# Design review: a minibinder for tubulin-specific chaperone A

The target is tubulin-specific chaperone A from Mucorineae.

Target sequence: MNRFVNLSLFTSKALTRRVCVPYQVCFYSSADSRAQMEANMNKIEELFSAAKDELEYADESQGTTYYEEDRSTAKKAVDDVLIAYDNFLQDLPSEEMKQEVSTKVGMKIKELKATFEALPEVGH

Starting binder sequence: SEELERLLAAVERVRDAVEALRDDPSARELLPPLDGFPSPEMFREFRDIIKPVLRAARPGAPEEERRAVVEESLPELDAFIERLREVVAAAQ

Predicted starting complex, target first:
Amino acid sequence: MNRFVNLSLFTSKALTRRVCVPYQVCFYSSADSRAQMEANMNKIEELFSAAKDELEYADESQGTTYYEEDRSTAKKAVDDVLIAYDNFLQDLPSEEMKQEVSTKVGMKIKELKATFEALPEVGH
Amino acid sequence: SEELERLLAAVERVRDAVEALRDDPSARELLPPLDGFPSPEMFREFRDIIKPVLRAARPGAPEEERRAVVEESLPELDAFIERLREVVAAAQ
């Protein structure tokens, strides 16, 4: 309980928590996490959309002089999605949230990777 | 600028190749390299014009579809070239 605030001296451990955590800290943590999660999801959606465009350009330019660069650009775009997704998972506050996001988004990530892997390698 | 002039010349060569695709699908092999687009948005505009053309000109694709797509795409490509000319002129 520690109703006189002394709980705050034990709060550095967050471990017993509860009333020890100042109202402002709880509010700050919760609000920043939501805003950060939304920003990260928006970024991932932008990167995902760009990667799909690059994959289409590469798919349709097969057999032309554009293909080698298009395939390379598509690979980079897909890798950018993967990096942003991994960073997003690492920043989530709980394993339950990581599991929920992985369940919802992981299929699209796998499909994106498979689409790239279906592109022919450059003939070197 | 010289890089924009080179881009304009290359896009004009793409226009020539697209026109040749009407009757000769091997013109698909005549696409010049492209570099120096002023923005990602202009690059996407160009590639979105070319995308259906490259698809319709694949080996074995129906000749009638290829010709129809070329006819639909040439006006869009001409409009893009005019906008690119304006960008080139403004950069001088």

All structures and effects on binding described here are computed predictions, not laboratory measurements.

## Step 1: positions 51 and 54

Relative to the starting design, the first parent, changing lysine 51 and leucine 54 to alanine makes a far poorer predicted binder. In the parent, Lys51 forms a salt bridge with target Glu56 and lies against Tyr57 and Glu60, while binder Leu54 rests on target Ser61. The variant has no reliable placement. Alanine probably leaves too little side chain to cover this surface, though either change could be responsible.

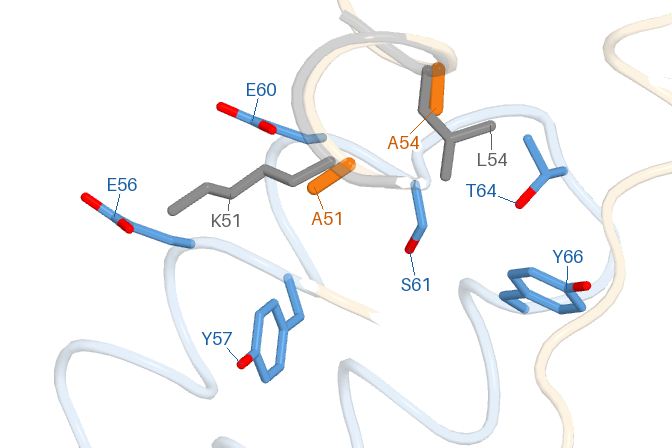
Lysine 51 and leucine 54 to alanine on the parent's pose, with old side chains gray, new ones orange and target residues, including Glu56, Tyr57 and Ser61, blue. Only one of the repeated predictions is pictured each time, with dashes for its possible hydrogen bonds; the text counts only contacts that most of the models share.

## Step 2: positions 28 and 43

After changing arginine 28 to methionine and phenylalanine 43 to lysine, the binder is predicted to bind tighter. Met28 gives up hydrogen bonds to the target backbone at Glu60 and Gln62 but stays against Thr64. Lys43 preserves the packing on target Tyr57 and adds a salt bridge to Glu54. Nearby, binder Arg44 picks up target Asp53, Glu56 and Tyr57, while binder Leu31, Asp48 and Arg55 shed some contact. Better pairing with the acidic surface may explain the gain, although neither change is tested alone. This variant becomes the parent.

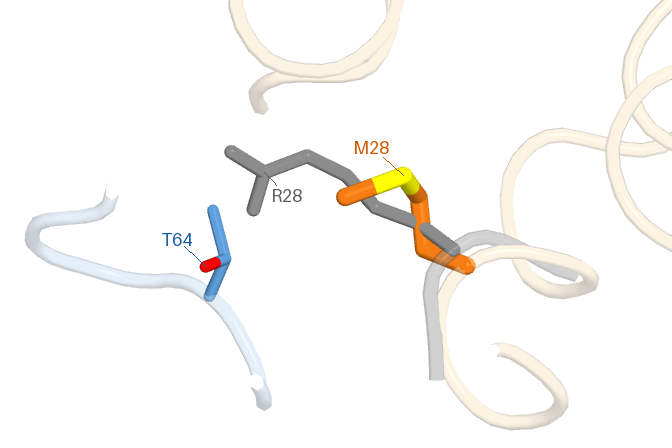
Arginine 28 to methionine beside target Thr64, with the old binder laid onto the new pose.

## Step 3: positions 47 and 51

With arginine 47 changed to tyrosine and lysine 51 to threonine, modelled binding moves sharply downward. The parent's Arg47, on helix 3, lies against target Tyr57, hydrogen bonds to its backbone and pairs with Asp70; binder Lys51 pairs with target Glu60. No dependable complex emerges, plausibly because neutral replacements cannot supply those salt bridges.

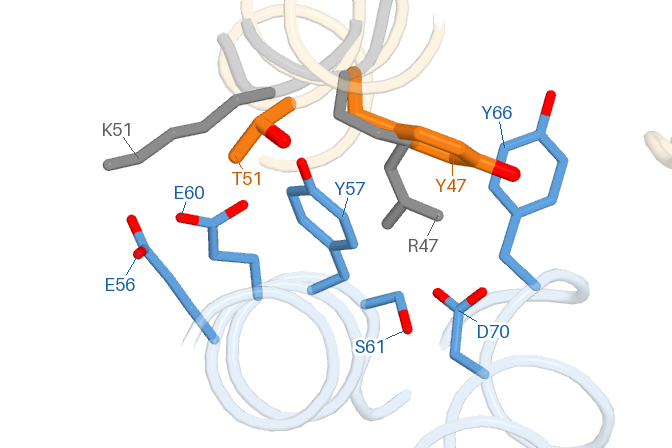
Arginine 47 to tyrosine and lysine 51 to threonine on the parent's pose, near target Tyr57, Glu60 and Asp70.

## Step 4: positions 29 and 58

The variant changing glutamate 29 to leucine and arginine 58 to serine is predicted to bind much less strongly than the parent. Glu29 only grazes target Thr65, and Arg58, in a binder loop, hydrogen bonds to the backbone of target Glu60. These modest contacts do not readily explain why the variant cannot be placed with confidence.

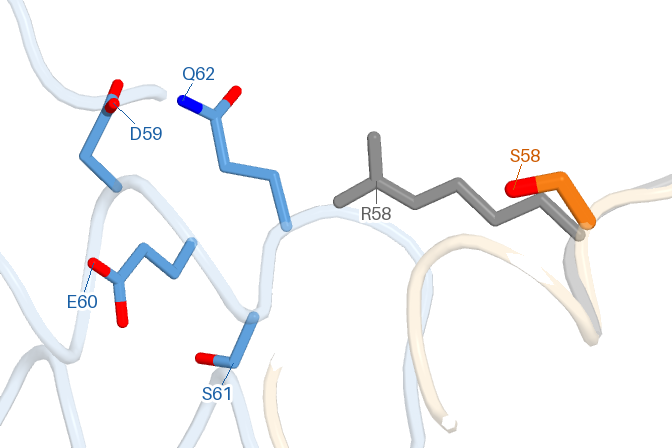
Arginine 58 to serine on the parent's pose, near target Asp59, Glu60, Ser61 and Gln62.

## Step 5: positions 44 and 47

Changing arginine 44 to glutamine and arginine 47 to tyrosine brings a large predicted loss in complex formation. In the parent, both arginines touch target Tyr57, with Arg44 also bridging to target Asp53 and Glu56, and Arg47 to target Asp70. The variant finds no convincing position. Removing positive charge opposite these carboxylates is a likely cause.

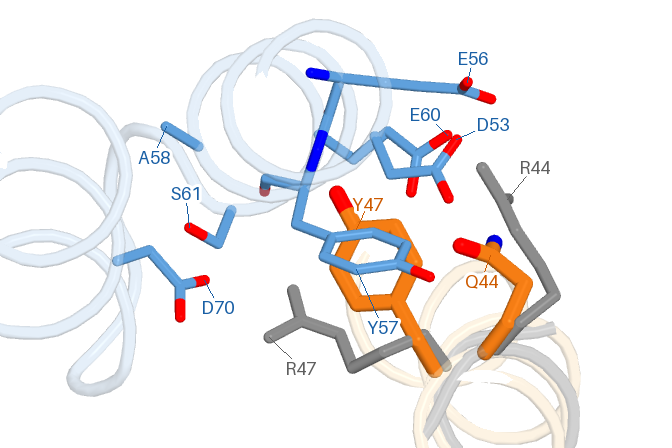
Arginine 44 to glutamine and arginine 47 to tyrosine on the parent's pose, near target Asp53, Glu56, Tyr57 and Asp70.

## Step 6: positions 46 and 47

The computed effect of changing phenylalanine 46 to tryptophan and arginine 47 to glutamate is strongly negative. The binding geometry becomes uncertain. In the parent's arrangement, Glu47 would face target Asp70, turning attraction into repulsion. Binder Phe46 only brushes target Tyr66, but a larger ring there could also disturb packing.

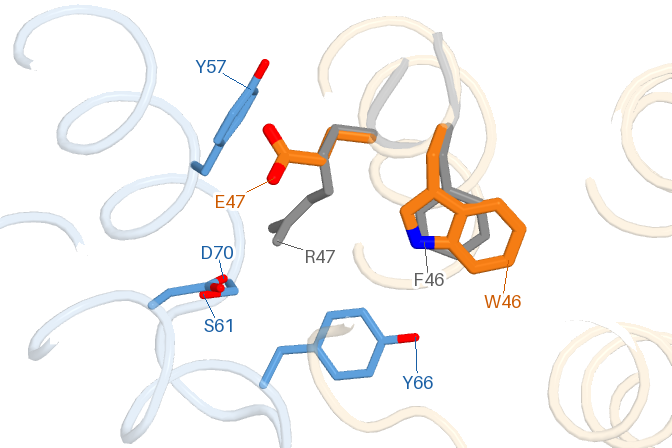
Phenylalanine 46 to tryptophan and arginine 47 to glutamate on the parent's pose, near target Tyr57, Tyr66 and Asp70.

## Step 7: positions 34 and 43

Relative to the parent, changing leucine 34 to tyrosine and lysine 43 to arginine makes a roughly equivalent predicted binder. Tyr34 settles against target Tyr66, which leucine only skims. Arg43 keeps the salt bridge to target Glu54 but loses the packing on Tyr57. Binder Arg44 loses its salt bridges, while binder Asp48 gains contact with target Tyr57. The gains and losses appear to cancel, and the parent stays.

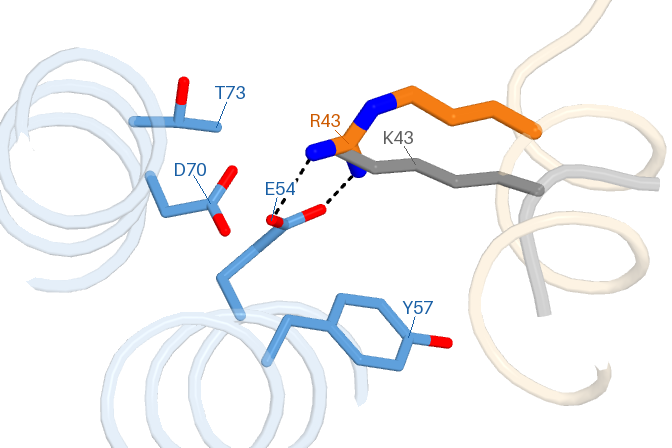
Lysine 43 to arginine, with target Glu54, Tyr57, Asp70 and Thr73.

## Step 8: positions 33, 44 and 46

After changing proline 33 to serine, arginine 44 to isoleucine and phenylalanine 46 to tyrosine, the binder is expected to bind far more loosely. No clear placement results. Binder Pro33 and Phe46 have only glancing contacts, so suspicion falls on Ile44, which cannot pair with target Asp53 or Glu56. Losing proline might also loosen the binder's loop.

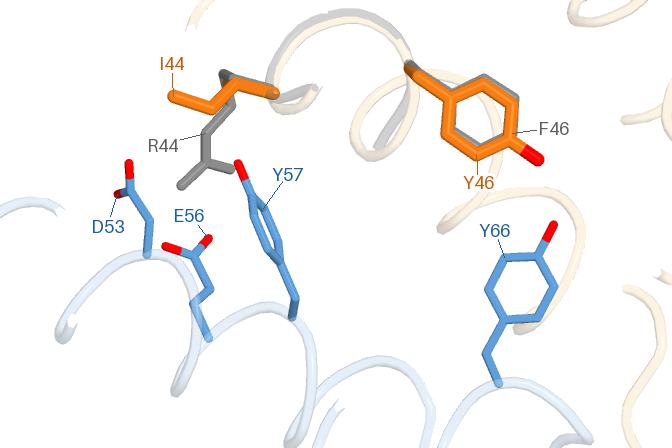
Arginine 44 to isoleucine and phenylalanine 46 to tyrosine on the parent's pose, near target Asp53, Glu56, Tyr57 and Tyr66.

## Step 9: positions 14 and 31

With valine 14 changed to tryptophan and leucine 31 to aspartate, modelled binding falls steeply. The parent's Leu31 lies against target Tyr66, which binder Val14 scarcely reaches from helix 1. The variant's position is unresolved. A carboxylate is costly to bury against an aromatic ring, and tryptophan may crowd the same region.

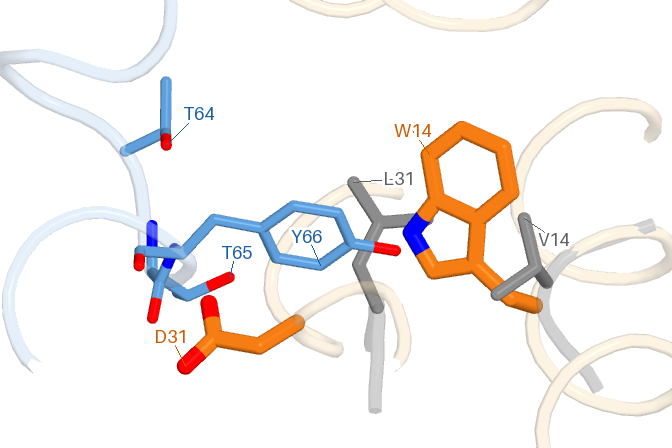
Valine 14 to tryptophan and leucine 31 to aspartate on the parent's pose, near target Thr64, Thr65 and Tyr66.

## Step 10: positions 44, 51 and 58

Changing arginine 44 to lysine, lysine 51 to glycine and arginine 58 to histidine brings a predicted gain in complex formation. Lys44 keeps only the salt bridge to target Asp53, Gly51 hardly meets target Glu60, and His58 has no consistent partner. Meanwhile binder Arg55 gains a salt bridge to target Asp59 and packing against Glu60, though binder Asp48 now sits near the like charge of target Glu56.

Removing the side chain at 51 may give Arg55 room, but the contacts explain the gain only partly. Evidently neither Lys51 nor Arg58 is indispensable. All three changes carry forward into the new parent.

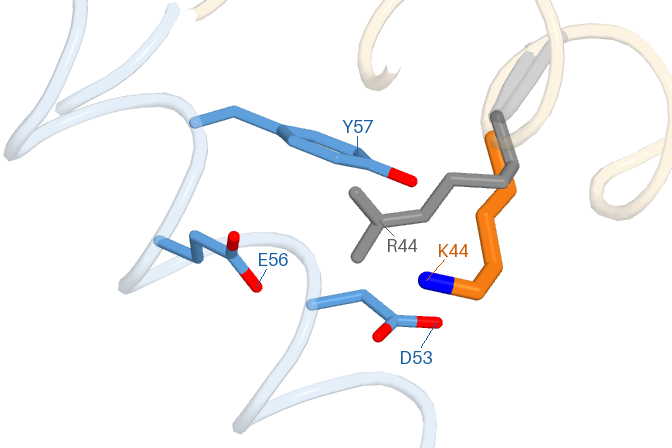
Arginine 44 to lysine, with target Asp53, Glu56 and Tyr57.

## Step 11: positions 31, 32 and 43

The predicted effect of changing leucine 31 to valine, proline 32 to serine and lysine 43 to tyrosine is strongly negative. The parent holds target Tyr66 through Leu31 packing and a hydrogen bond from the Pro32 backbone. The variant docks differently: both loop positions disengage, and Tyr43 meets target Tyr66 and Asp70 in place of Glu54 and Tyr57. The new contacts apparently fail to compensate.

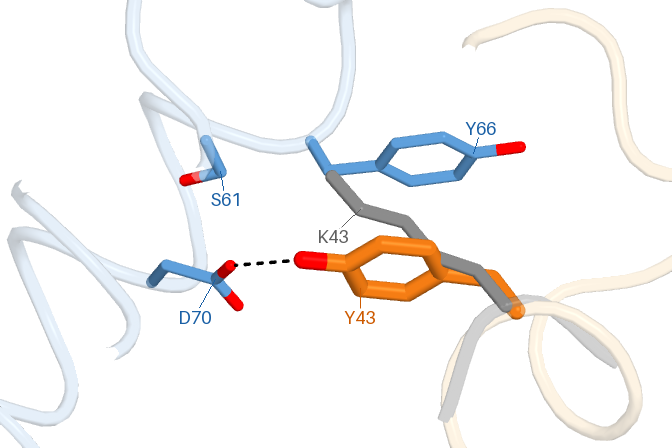
Lysine 43 to tyrosine near target Ser61, Tyr66 and Asp70, with the old binder laid onto the new pose.

## Step 12: positions 34, 44 and 54

Relative to the parent, changing leucine 34 to methionine, lysine 44 to arginine and leucine 54 to serine makes a far poorer predicted binder. It has no trustworthy pose. The parent's Leu54 nestles among target Ser61, Thr64 and Tyr66, with binder Leu34 also against that ring. Since an earlier parent accommodates Arg44 and methionine remains hydrophobic, small, polar Ser54 is the likeliest cause.

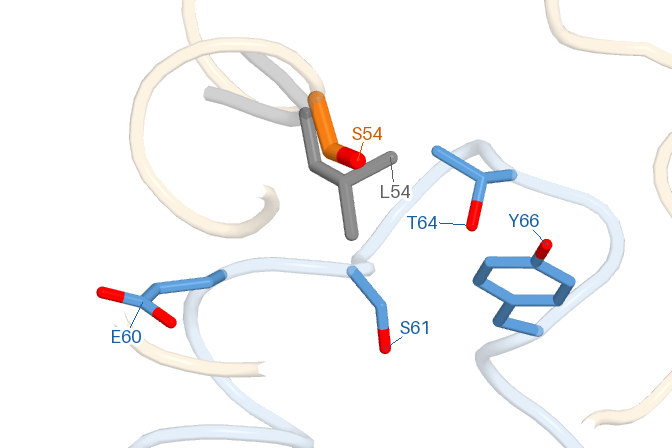
Leucine 54 to serine on the parent's pose, near target Ser61, Thr64 and Tyr66.

## Step 13: positions 32, 43 and 54

The variant changing proline 32 to tyrosine, lysine 43 to tyrosine and leucine 54 to histidine is expected to bind much less strongly than the parent. The pose shifts. Tyr32 loses the backbone hydrogen bond to target Tyr66, and His54 leaves leucine's site for target Glu60. As in step 11, Tyr43 meets target Tyr66 and Asp70, suggesting that it encourages another arrangement, although both variants also lack Pro32.

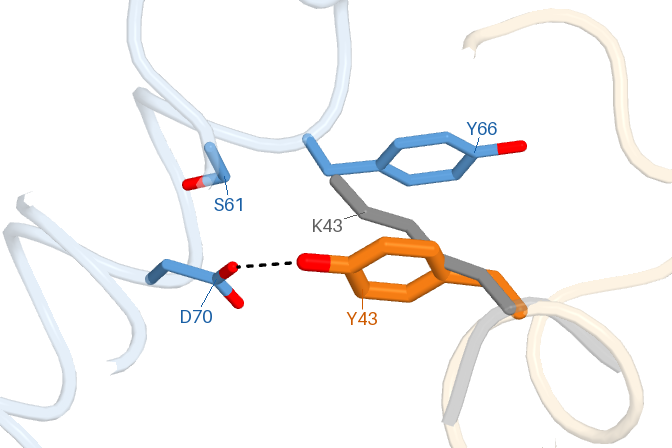
Lysine 43 to tyrosine beside target Ser61, Tyr66 and Asp70, with the old binder superimposed on the new pose.

## Step 14: positions 51 and 54

After changing glycine 51 to alanine and leucine 54 to isoleucine, the binder is predicted to bind far more loosely. Ala51, like glycine, only skims target Glu60. Ile54 merely brushes target Ser61, Thr64 and Tyr66, where leucine packs. Binder Met28 also loses target Thr64, and binder Arg55 its bridge to target Asp59. Isoleucine branches closer to the backbone and may fit poorly, though alanine's added methyl could contribute.

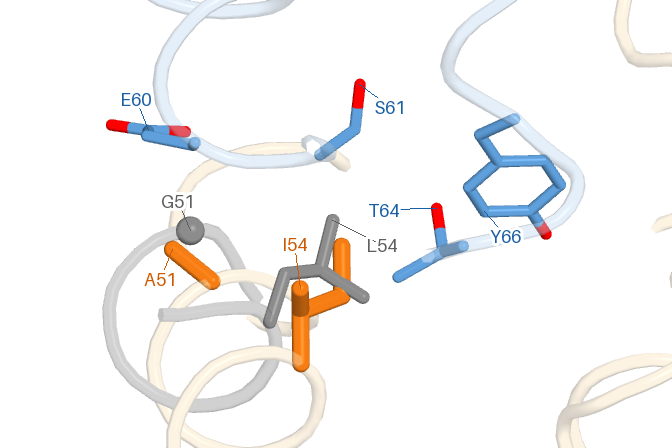
Glycine 51 to alanine and leucine 54 to isoleucine, with target Glu60, Ser61, Thr64 and Tyr66.

## Step 15: positions 44 and 54

With lysine 44 changed to arginine and leucine 54 to asparagine, computed binding moves sharply downward. No well-defined complex appears. Arg44 retains the charge that pairs with target Asp53, so the more probable problem is Asn54: though close to leucine in size, it offers a polar amide to the target's Thr64 and Tyr66 in place of a hydrocarbon surface.

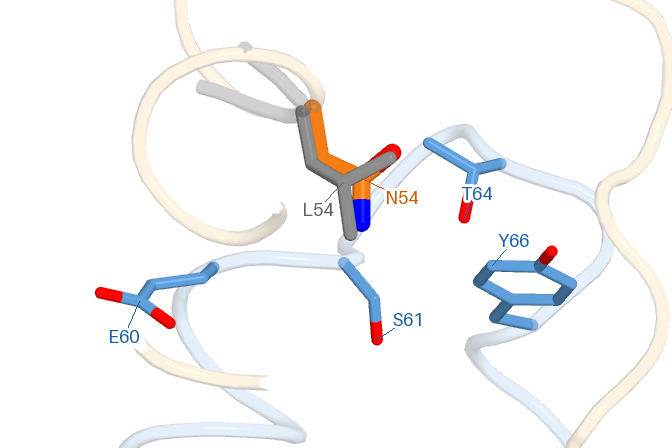
Leucine 54 to asparagine on the parent's pose, near target Ser61, Thr64 and Tyr66.

## Step 16: positions 31, 47 and 54

The variant changing leucine 31 to serine, arginine 47 to alanine and leucine 54 to lysine is modelled as binding much less strongly than the parent. It cannot be reliably positioned. Both leucines normally lie against target Tyr66, and Arg47 links target Tyr57 and Asp70. Losing any of these could matter, and lysine's charge at 54 does not rescue the design despite the acidic surroundings.

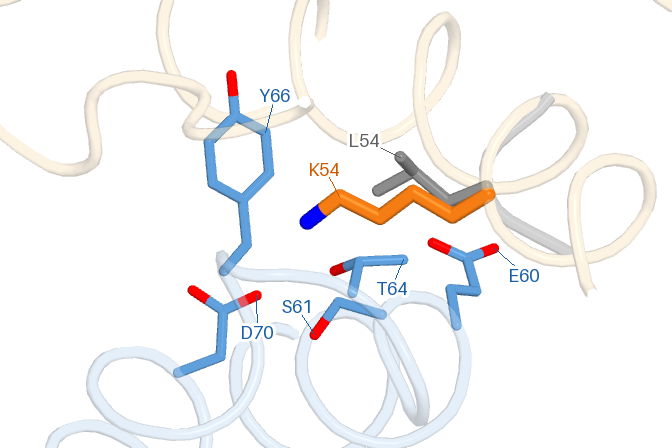
Leucine 54 to lysine on the parent's pose, near target Glu60, Ser61, Thr64 and Tyr66.

## Step 17: positions 47 and 54

Changing arginine 47 to phenylalanine and leucine 54 to tyrosine brings a large predicted loss in complex formation. The docking is indeterminate. Phe47 can reproduce neither arginine's salt bridge to target Asp70 nor its hydrogen bond to the Tyr57 backbone. Binder Tyr54 may be too bulky for the space among target Ser61, Thr64 and Tyr66.

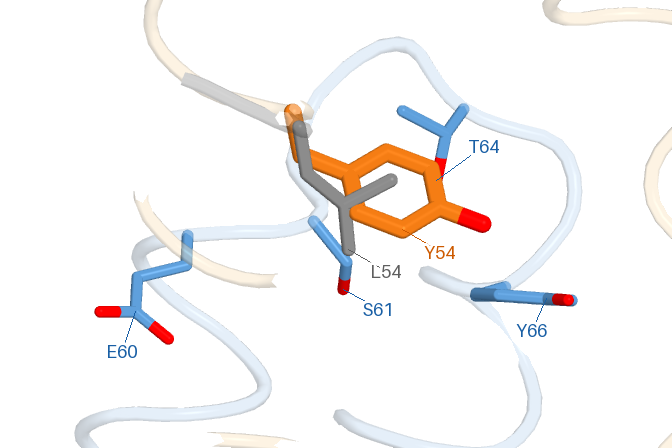
Leucine 54 to tyrosine on the parent's pose, near target Ser61, Thr64 and Tyr66.

## Step 18: positions 47, 54 and 58

The predicted effect of changing arginine 47 to tyrosine, leucine 54 to isoleucine and histidine 58 to arginine is strongly negative. Tyr47 still reaches target Tyr57 and Asp70, but a hydrogen bond replaces the salt bridge. Ile54 keeps only target Thr64, and Arg58 finds no lasting partner. Binder Leu31 and Lys44 gain contacts, while Arg55 loses its bridge to target Asp59 and its packing on Glu60. Touching similar residues seems insufficient without matching charge and shape.

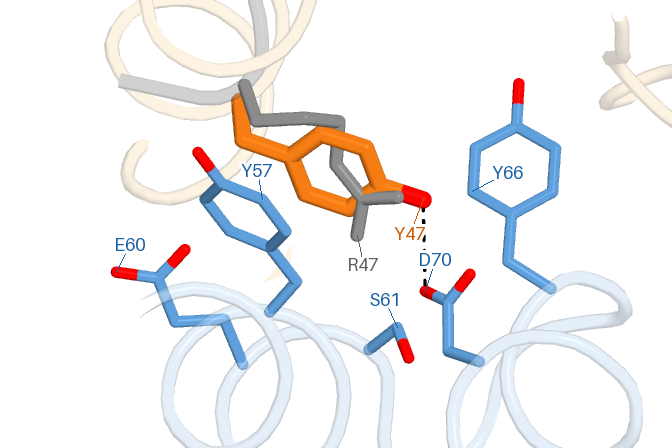
Arginine 47 to tyrosine, with target Tyr57, Tyr66 and Asp70.

## The resulting design

The best design is the step 10 variant, predicted to bind far better than the start. It carries Met28 and Lys43 from step 2, together with Lys44, Gly51 and His58.

Final sequence: SEELERLLAAVERVRDAVEALRDDPSAMELLPPLDGFPSPEMKKEFRDIIGPVLRAAHPGAPEEERRAVVEESLPELDAFIERLREVVAAAQ

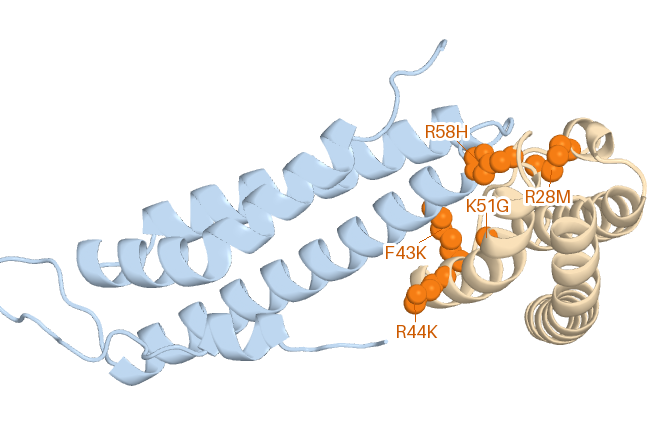
The whole final complex, with the target pale blue, the binder pale orange and side chains that differ from the start as orange spheres.

## What this target wants

The predictions favor positive side chains along binder helix 3, facing the target's acidic helices. Lys43 pairs with target Glu54, Lys44 with target Asp53, Arg47 with target Asp70, and Arg55 with target Asp59 and Glu60. Lys43 and Arg47 also lie against target Tyr57, so their length probably helps. Placement seems to matter more than total charge, since the best design gives up lysine or arginine at 28, 51 and 58.

They also favor aliphatic packing around target Ser61, Thr64 and Tyr66. Binder Leu54 touches all three, Met28 covers the threonine, and Leu31 and Leu34 meet the tyrosine, which the Pro32 backbone holds by a hydrogen bond.

The predictions argue against replacing binder Arg47, Leu54, Leu31 or Pro32, removing the charge at 44, or putting tyrosine at 43. Every variant doing so fares far worse, even with isoleucine at 54. Because each step combines changes, these preferences are inferences, best supported for arginine at 47 and leucine at 54.